A binder for this site on ribosomal RNA large subunit methyltransferase H from Eubacteriales faces a mixed surface. The target's helices display aromatic and aliphatic side chains among glutamates, arginines and lysines, so covering a nonpolar patch also means approaching the charges beside it.

Target sequence: MLKIDLIVLGKIKEKYLNEAIDEYKKRISRFASLNIIELKDRDKPDKLSDAELDKIIDEESEEILTKIDEQSFVITLEIAGKLLTSEEFAEEIKNVSVRGYSKITLIIGGSNGFNKKVSNKADLKLSFGRMTMNHKLMRVVLMEQIFRCFKIINGEAYHK

Starting binder sequence: NEQDEEDEEEFGALLRFYIRVVKDAREDIEEARERIEENGGDEELLEELEEAKEYEELFRRLRDLYAADLMAAMRRRREHERRR

Predicted complex (target, then binder):
């Protein structure tokens, strides 16, 4: 069974966002072993110099790096990443096993994003669009796309 | 077939789920609007309202998506049954 680590920053407080994530976690569980690794995001003052913000980003990024399994296929969510349809994303996930990986690590940055060290770990840089999105919403959208990806993969296998 | 039955169950459950959470998000929007009308909106309350609207919009899109997915799965099952 494929293993998926999802590294995210910050706790979701909104009830229906947590319910959506829990619903997808349940529905994904028959296809993959999903593990959500929730890291603390740092509180920041209202105004920061560029250097102070970079330090926060670097500290969060080092924590992300400690959680990446070195043998996993790494996918980062980045605005400048590849724009894929659901079908294209499903094909990428299907090919992970063909490439010899048994684990995927998906990474969503917090409100500050992440640094180039994290980005350079990516085997695939994925984008949901060029506009910024609330990272808590991005977490829900990613979970929906993971579920849809397995529905597509299983539909293709069954109908062949 | 078994895949089409699983699709119908899962897409149906997700459709019902999103119908429920759209309703809940709309109630939160109305409550926030009432508080703003009664007490004036501070920055935090206005942000709360805008976030609730963003969540409701996403859930509406997902509700409609799963409605379409459910309809497609039902069509596939009916077509499969006719071919038996």
């Amino acid at each position: 069974m494929l293993k998926i680590d999802l590294i995210v920053l910050g706790k979701i407080k909104e009830k229906y966002l947590n319910e959506a994530i829990d619903e997808y976690k349940k529905r994904i569980s028959r296809f993959a072993s999903l593990n959500i690794i929730e890291l603390k995001d740092r509180d920041k003052p209202d105004k920061l110099s560029d250097a102070e913000l970079d330090k926060i980003i670097d500290e969060e990024s080092e924590e992300i790096l400690t959680k990446i399994d070195e043998q996993s296929f790494v996918i980062t969510l980045e605005i400048a990443g590849k724009l894929l349809t659901s079908e294209e994303f499903a094909e990428e996930i299907k090919n992970v096993s063909v490439r010899g990986y048994s684990k995927i690590t998906l990474i969503i940055g917090g409100s500050n994003g992440f640094n180039k060290k994290v980005s350079n770990k990516a085997d695939l840089k994925l984008s949901f669009g060029r506009m910024t999105m609330n990272h808590k919403l991005m977490r829900v959208v990613l979970m929906e796309q993971i579920f849809r990806c397995f529905k597509i993969i299983n539909g293709e296998a069954y109908h062949k | 077939n078994e895949q089409d039955e699983e699709d119908e169950e899962e897409f149906g459950a997700l459709l019902r789920f999103y119908i429920r959470v759209v309703k809940d998000a709309r109630e939160d929007i109305e409550e926030a609007r009432e508080r703003i009308e009664e007490n004036g909106g501070d920055e935090e309350l206005l942000e709360e309202l805008e976030e609730a609207k963003e969540y409701e919009e996403l859930f509406r899109r997902l509700r409609d998506l799963y409605a379409a997915d459910l309809m497609a799965a039902m069509r596939r099952r009916r077509e499969h049954e006719r071919r038996r």

All structures and binding effects described here are computed, not measured. The binder is an 84-residue minibinder that lays two helices against the target. Each candidate is made from the best design so far, called the parent, and compared with it.

The first candidate combines E6D and L14H in helix 1 and scores far below the parent. In the parent, binder Glu6 forms a salt bridge with target Arg30, while binder Leu14 rests against the target's Glu23, Tyr24 and Phe147. The candidate cannot be placed reliably. A shorter acid may fall short of the arginine, and a polar imidazole may suit the aromatic patch poorly, but the two effects cannot be separated.

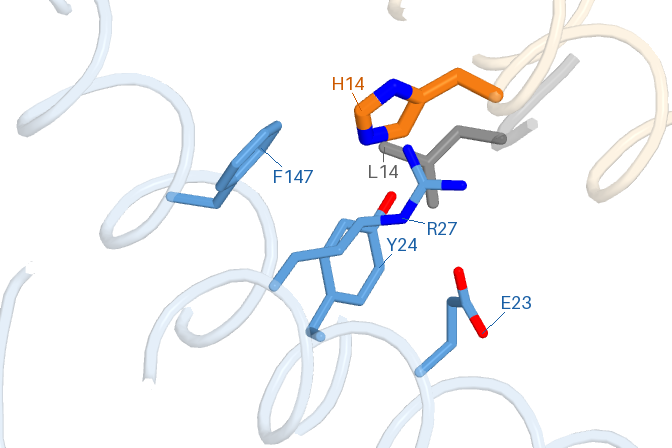
L14H is shown with the old side chain in gray, the new one in orange, and target Glu23, Tyr24, Arg27 and Phe147 in blue. Dashes in these pictures mark polar contacts in a single prediction; the discussion ignores those that don't recur across predictions.

With E10P in helix 1 and Y66Q in helix 2, the modelled interface deteriorates sharply. Binder Glu10 pairs with target Arg30 and Lys151, and binder Tyr66 hydrogen-bonds to target Tyr24 and Glu144. The edited binder sits differently, its proline grazing target Glu23 and Lys26 and its glutamine hydrogen-bonding to target Arg27. Proline removes a charge and tends to disrupt helices, though either edit could contribute.

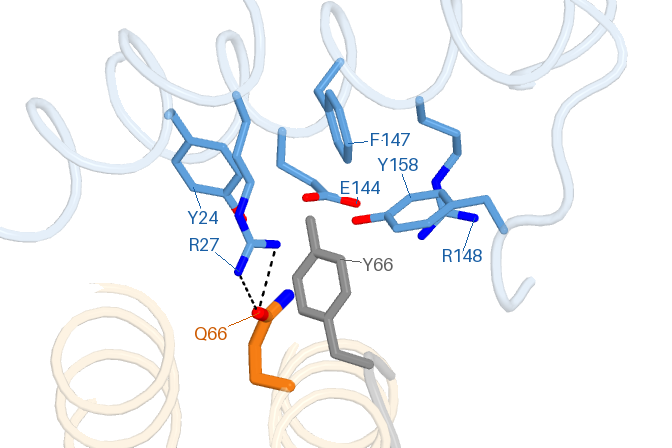
Y66Q is shown among target Tyr24, Arg27, Glu144 and Phe147.

D7N together with D69P makes the design much less likely to bind, by the model. The edits remove an acid from each helix: binder Asp7 pairs with target Lys151, and binder Asp69 with target Arg148. No dependable arrangement emerges, perhaps because of the lost salt bridges, a proline in helix 2, or both.

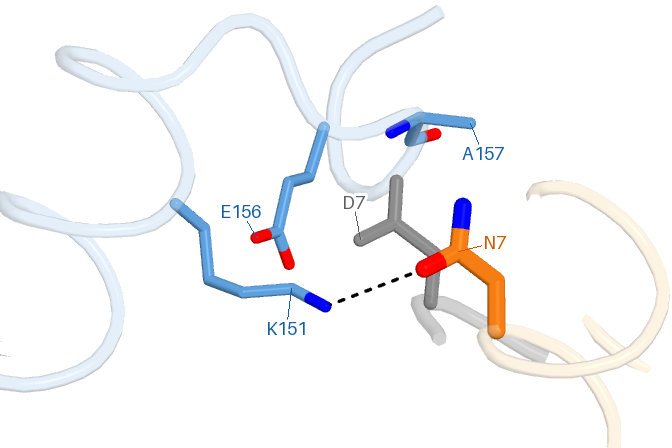
D7N appears beside target Lys151, Glu156 and Ala157.

E10L alone scores far below the parent. Besides making its salt bridges, binder Glu10 lies against target Arg27 and Phe147. Leucine could offer nonpolar contact but cannot pair with the surrounding positive charges, and the model finds no convincing complex. The carboxylate therefore seems important here.

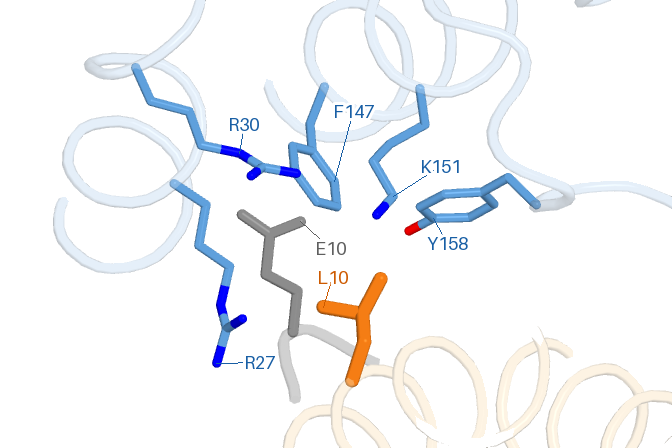
E10L is drawn with target Arg27, Arg30, Phe147 and Lys151.

Under the single edit Y66D, the modelled interface deteriorates severely. The ring of binder Tyr66 lies against target Glu144 and Phe147, whereas the candidate's placement is uncertain. Aspartate probably leaves that space unfilled while bringing negative charge toward the target's glutamate.

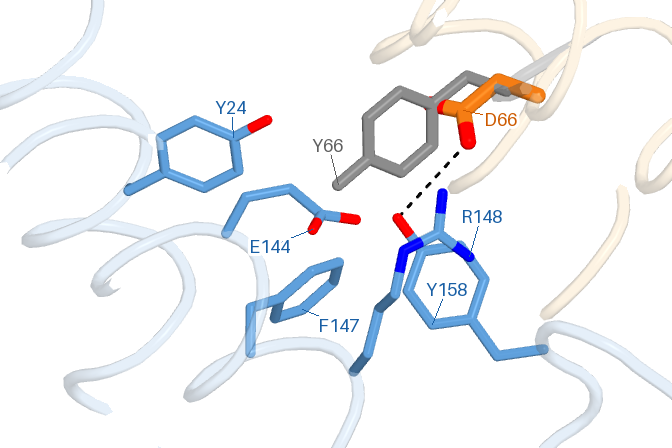
Y66D is shown near target Tyr24, Glu144, Phe147 and Arg148.

The Y55L candidate, edited in helix 2, is far less likely to bind, by the model. Binder Tyr55 hydrogen-bonds to target Glu14 and covers target Tyr16, Leu17 and Leu137. Leucine yields no trustworthy complex, which suggests that hydrophobicity alone is not enough and that fit to this patch matters.

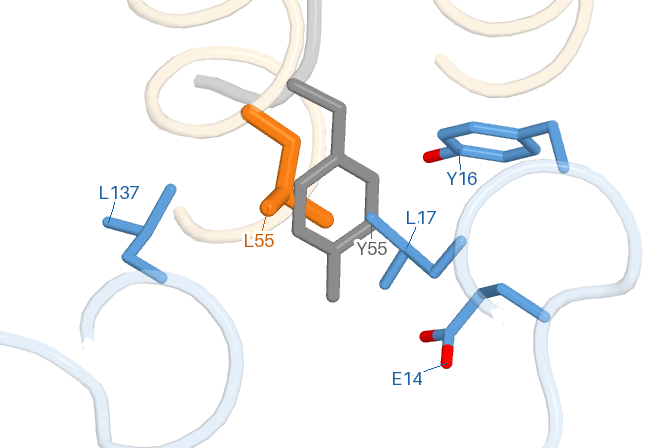
Y55L appears with target Glu14, Tyr16, Leu17 and Leu137.

Pairing Y18F with Y55K gives a candidate that scores far below the parent. The first edit removes the hydroxyl from binder Tyr18, a helix 1 residue that hydrogen-bonds to target Tyr24. The second puts a charge against the largely nonpolar patch around target Leu17 and Leu137. Burying lysine is a plausible cost, but there is no reliable structure to confirm it.

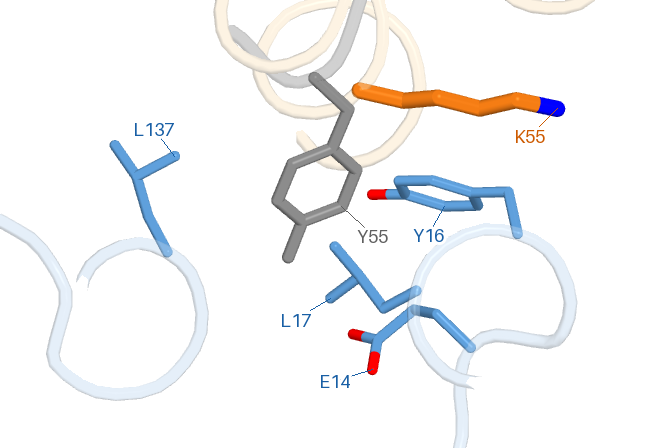
Y55K is drawn beside target Glu14, Tyr16, Leu17 and Leu137.

When Y18F comes with D69K, the modelled interface deteriorates greatly. Binder Asp69 loses the charge that pairs it with target Arg148, and the lysine replacing it may repel that arginine. The binder's position is unresolved, and the share owed to its missing Tyr18 hydroxyl is unknown.

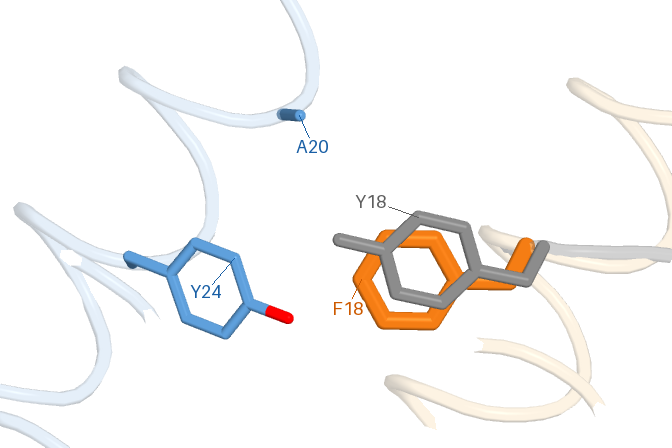
Y18F, laid onto the earlier design's pose, is shown with target Ala20 and Tyr24.

Y18L with A52F scores about level with the parent. Binder Leu18 loses the hydrogen bond and only brushes target Tyr24, while binder Phe52 in helix 2 reaches target Glu14, where alanine made no lasting contact. Helix 1 also trades contacts, with binder Leu14 leaving target Tyr24 for Arg27. Gains may offset losses, so binder Tyr18 appears replaceable in this combination. The starting design remains the parent.

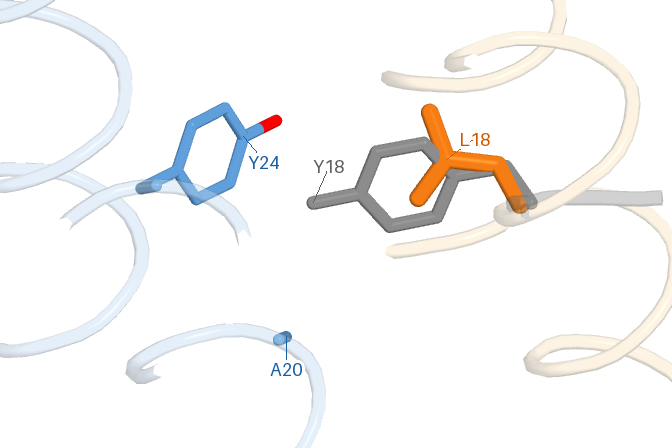
Y18L appears next to target Ala20 and Tyr24.

L65R, in helix 2, scores above the parent. Binder Leu65 leans on target Arg148; arginine keeps that contact and adds a salt bridge to target Glu144. The new pairing probably outweighs both the closeness of the two arginines and the loss of packing between binder Tyr66 and target Glu144. The edit is carried forward.

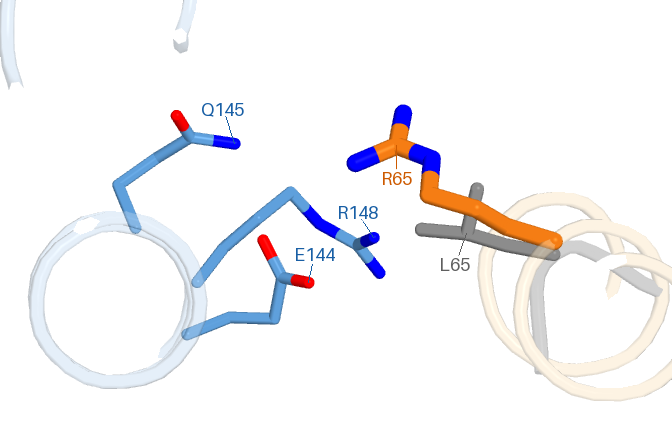
L65R is shown with target Glu144, Gln145 and Arg148.

Adding A25V in helix 1 and E54Q in helix 2 makes the design more likely to bind, by the model. In this parent, binder Ala25 scarcely reaches target Tyr16, and the larger valine settles against it. Binder residue 54 only skims target Asn134 and Leu137 before and after, so its contacts explain little. Elsewhere, binder Glu51 gains a salt bridge to target Lys136, and binder Asp24 comes off target Tyr16. Valine's packing may help, although neither edit is tested alone. Both are kept.

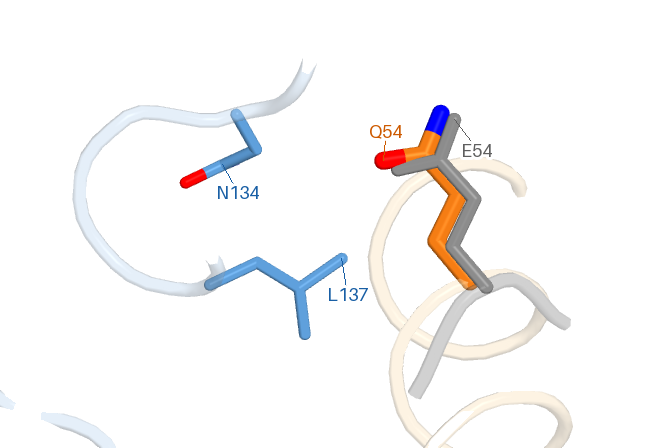
E54Q is drawn near target Asn134 and Leu137.

With V21L and Y55I, the modelled interface improves. Binder Leu21 in helix 1 contacts target Tyr16, as valine did. Binder Ile55 gives up the tyrosine's contacts with target Glu14 but still covers target Tyr16, Leu17 and Leu137, so that hydrogen bond appears dispensable. The contrast with Y55L could reflect isoleucine's different branching, the accompanying V21L or the changed parent. This candidate becomes the parent.

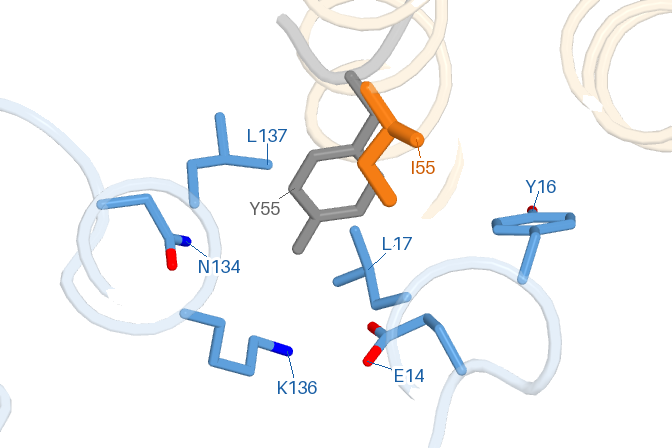
Y55I is shown among target Glu14, Tyr16, Leu17 and Leu137.

L58V plus Y66H leaves predicted binding essentially unchanged. In helix 2, binder Leu58 spans target Leu137, Val140 and Val141, of which the shorter valine retains only Leu137. Binder His66 keeps the hydrogen bond to target Tyr24 but not the one to Glu144. Binder Phe11 regains contact with target Phe147, while binder Glu51 loses its salt bridge. The contacts do not explain why these losses cost so little, and neither edit is kept.

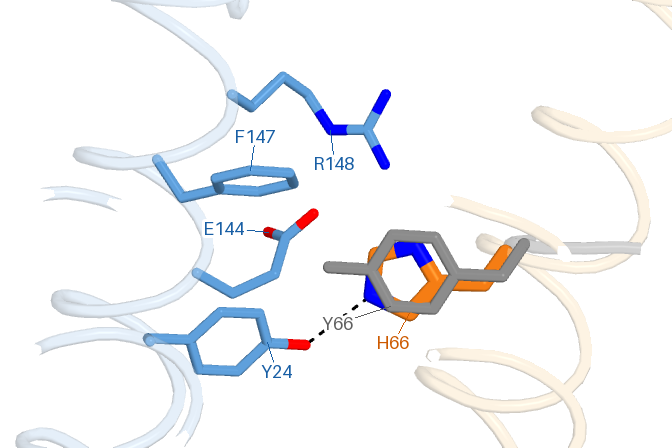
Y66H appears with target Tyr24, Glu144, Phe147 and Arg148.

The candidate carrying Y66F and R76S is about as likely to bind as the parent, by the model. Binder Phe66 cannot make tyrosine's hydrogen bonds, but its ring fits against target Tyr24, Glu144 and Phe147, which may compensate. Farther along helix 2, binder Arg76 only grazes target Ala157, so serine has little contact to lose. The parent stays.

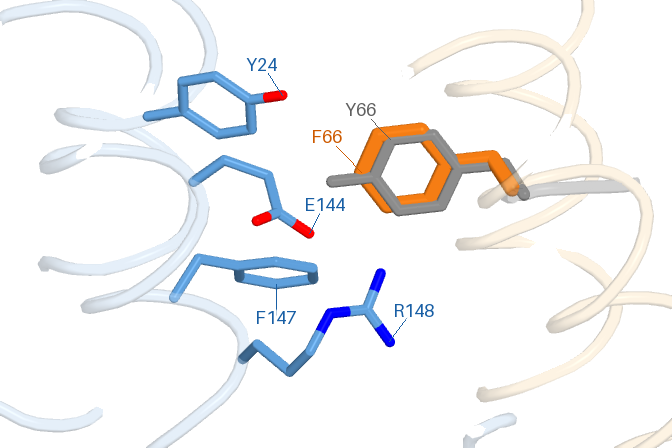
Y66F is drawn with target Tyr24, Glu144, Phe147 and Arg148.

D24M, in helix 1, scores much the same as the parent. Binder Asp24 sits near the like charge of target Glu19, whereas methionine lies along target Lys15 and Tyr16. The exchange looks favorable, so the contacts do not account for the flat result. The edit is not adopted.

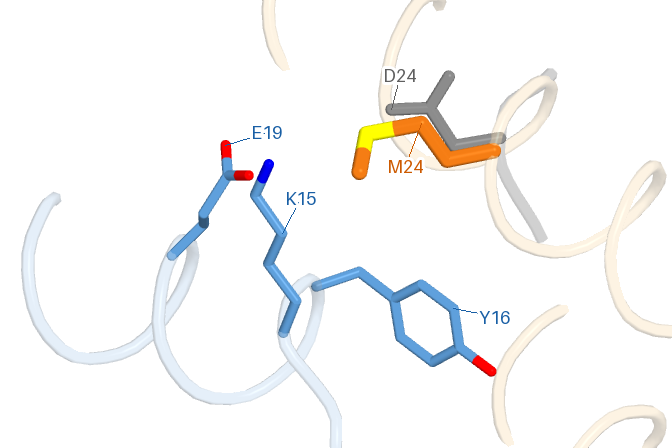
D24M is shown beside target Lys15, Tyr16 and Glu19.

I55Q with L62R scores far below the parent. Both edits replace nonpolar residues in helix 2: binder Ile55 covers the patch around target Leu17, and binder Leu62 rests against target Glu144. Although arginine might pair with that glutamate, no credible complex results. Burying polar groups probably costs too much at one or both positions, and the edits are dropped.

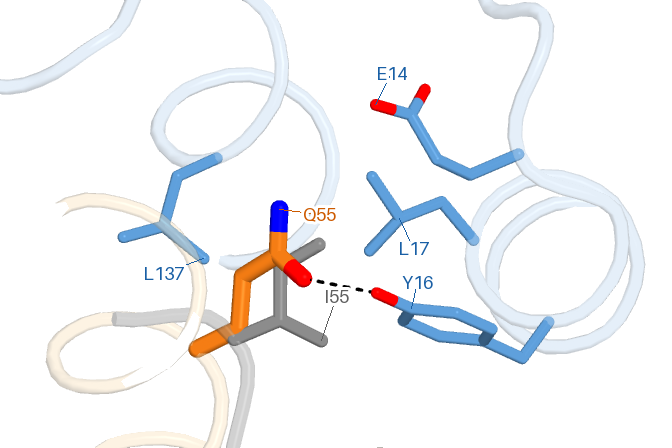
I55Q appears with target Glu14, Tyr16, Leu17 and Leu137.

The best design overall carries V21L, A25V, E54Q, Y55I and L65R. It scores far above the start, and its interface is predicted with confidence.

Final binder sequence: NEQDEEDEEEFGALLRFYIRLVKDVREDIEEARERIEENGGDEELLEELEEAKQIEELFRRLRDRYAADLMAAMRRRREHERRR

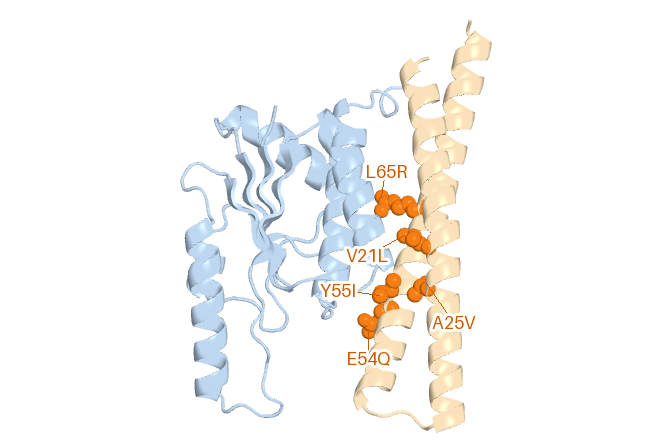
The whole final complex is shown with the target in pale blue, the binder in pale orange, and side chains that differ from the start as orange spheres.

The predictions favor a binder that covers this target's nonpolar patches and meets its basic residues with acids. Binder Leu21, Val25, Ile55 and Phe59 surround target Tyr16, binder Leu58 covers target Leu137, Val140 and Val141, and binder Leu14 lies against target Phe147. Position 55 appears to need a hydrophobic side chain shaped to suit its neighbors. Position 66 favors an aromatic ring near target Tyr24, with phenylalanine and histidine each tolerated alongside another edit.

Binder Glu10, facing target Arg27, Arg30 and Lys151, is the best-supported acid. Binder Asp7 and Asp69 pair with target Lys151 and Arg148, though their value is inferred only from combined edits. Arginine is favored over leucine at binder position 65, even though its salt bridge to target Glu144 does not persist in the final model. The predictions argue against leucine at position 10, aspartate at 66 and a lone Y55L edit. With less certainty, they also disfavor prolines in the contact helices, a positive charge at 69, and polar replacements such as His14, Lys55, Gln55 or Arg62 in the binder.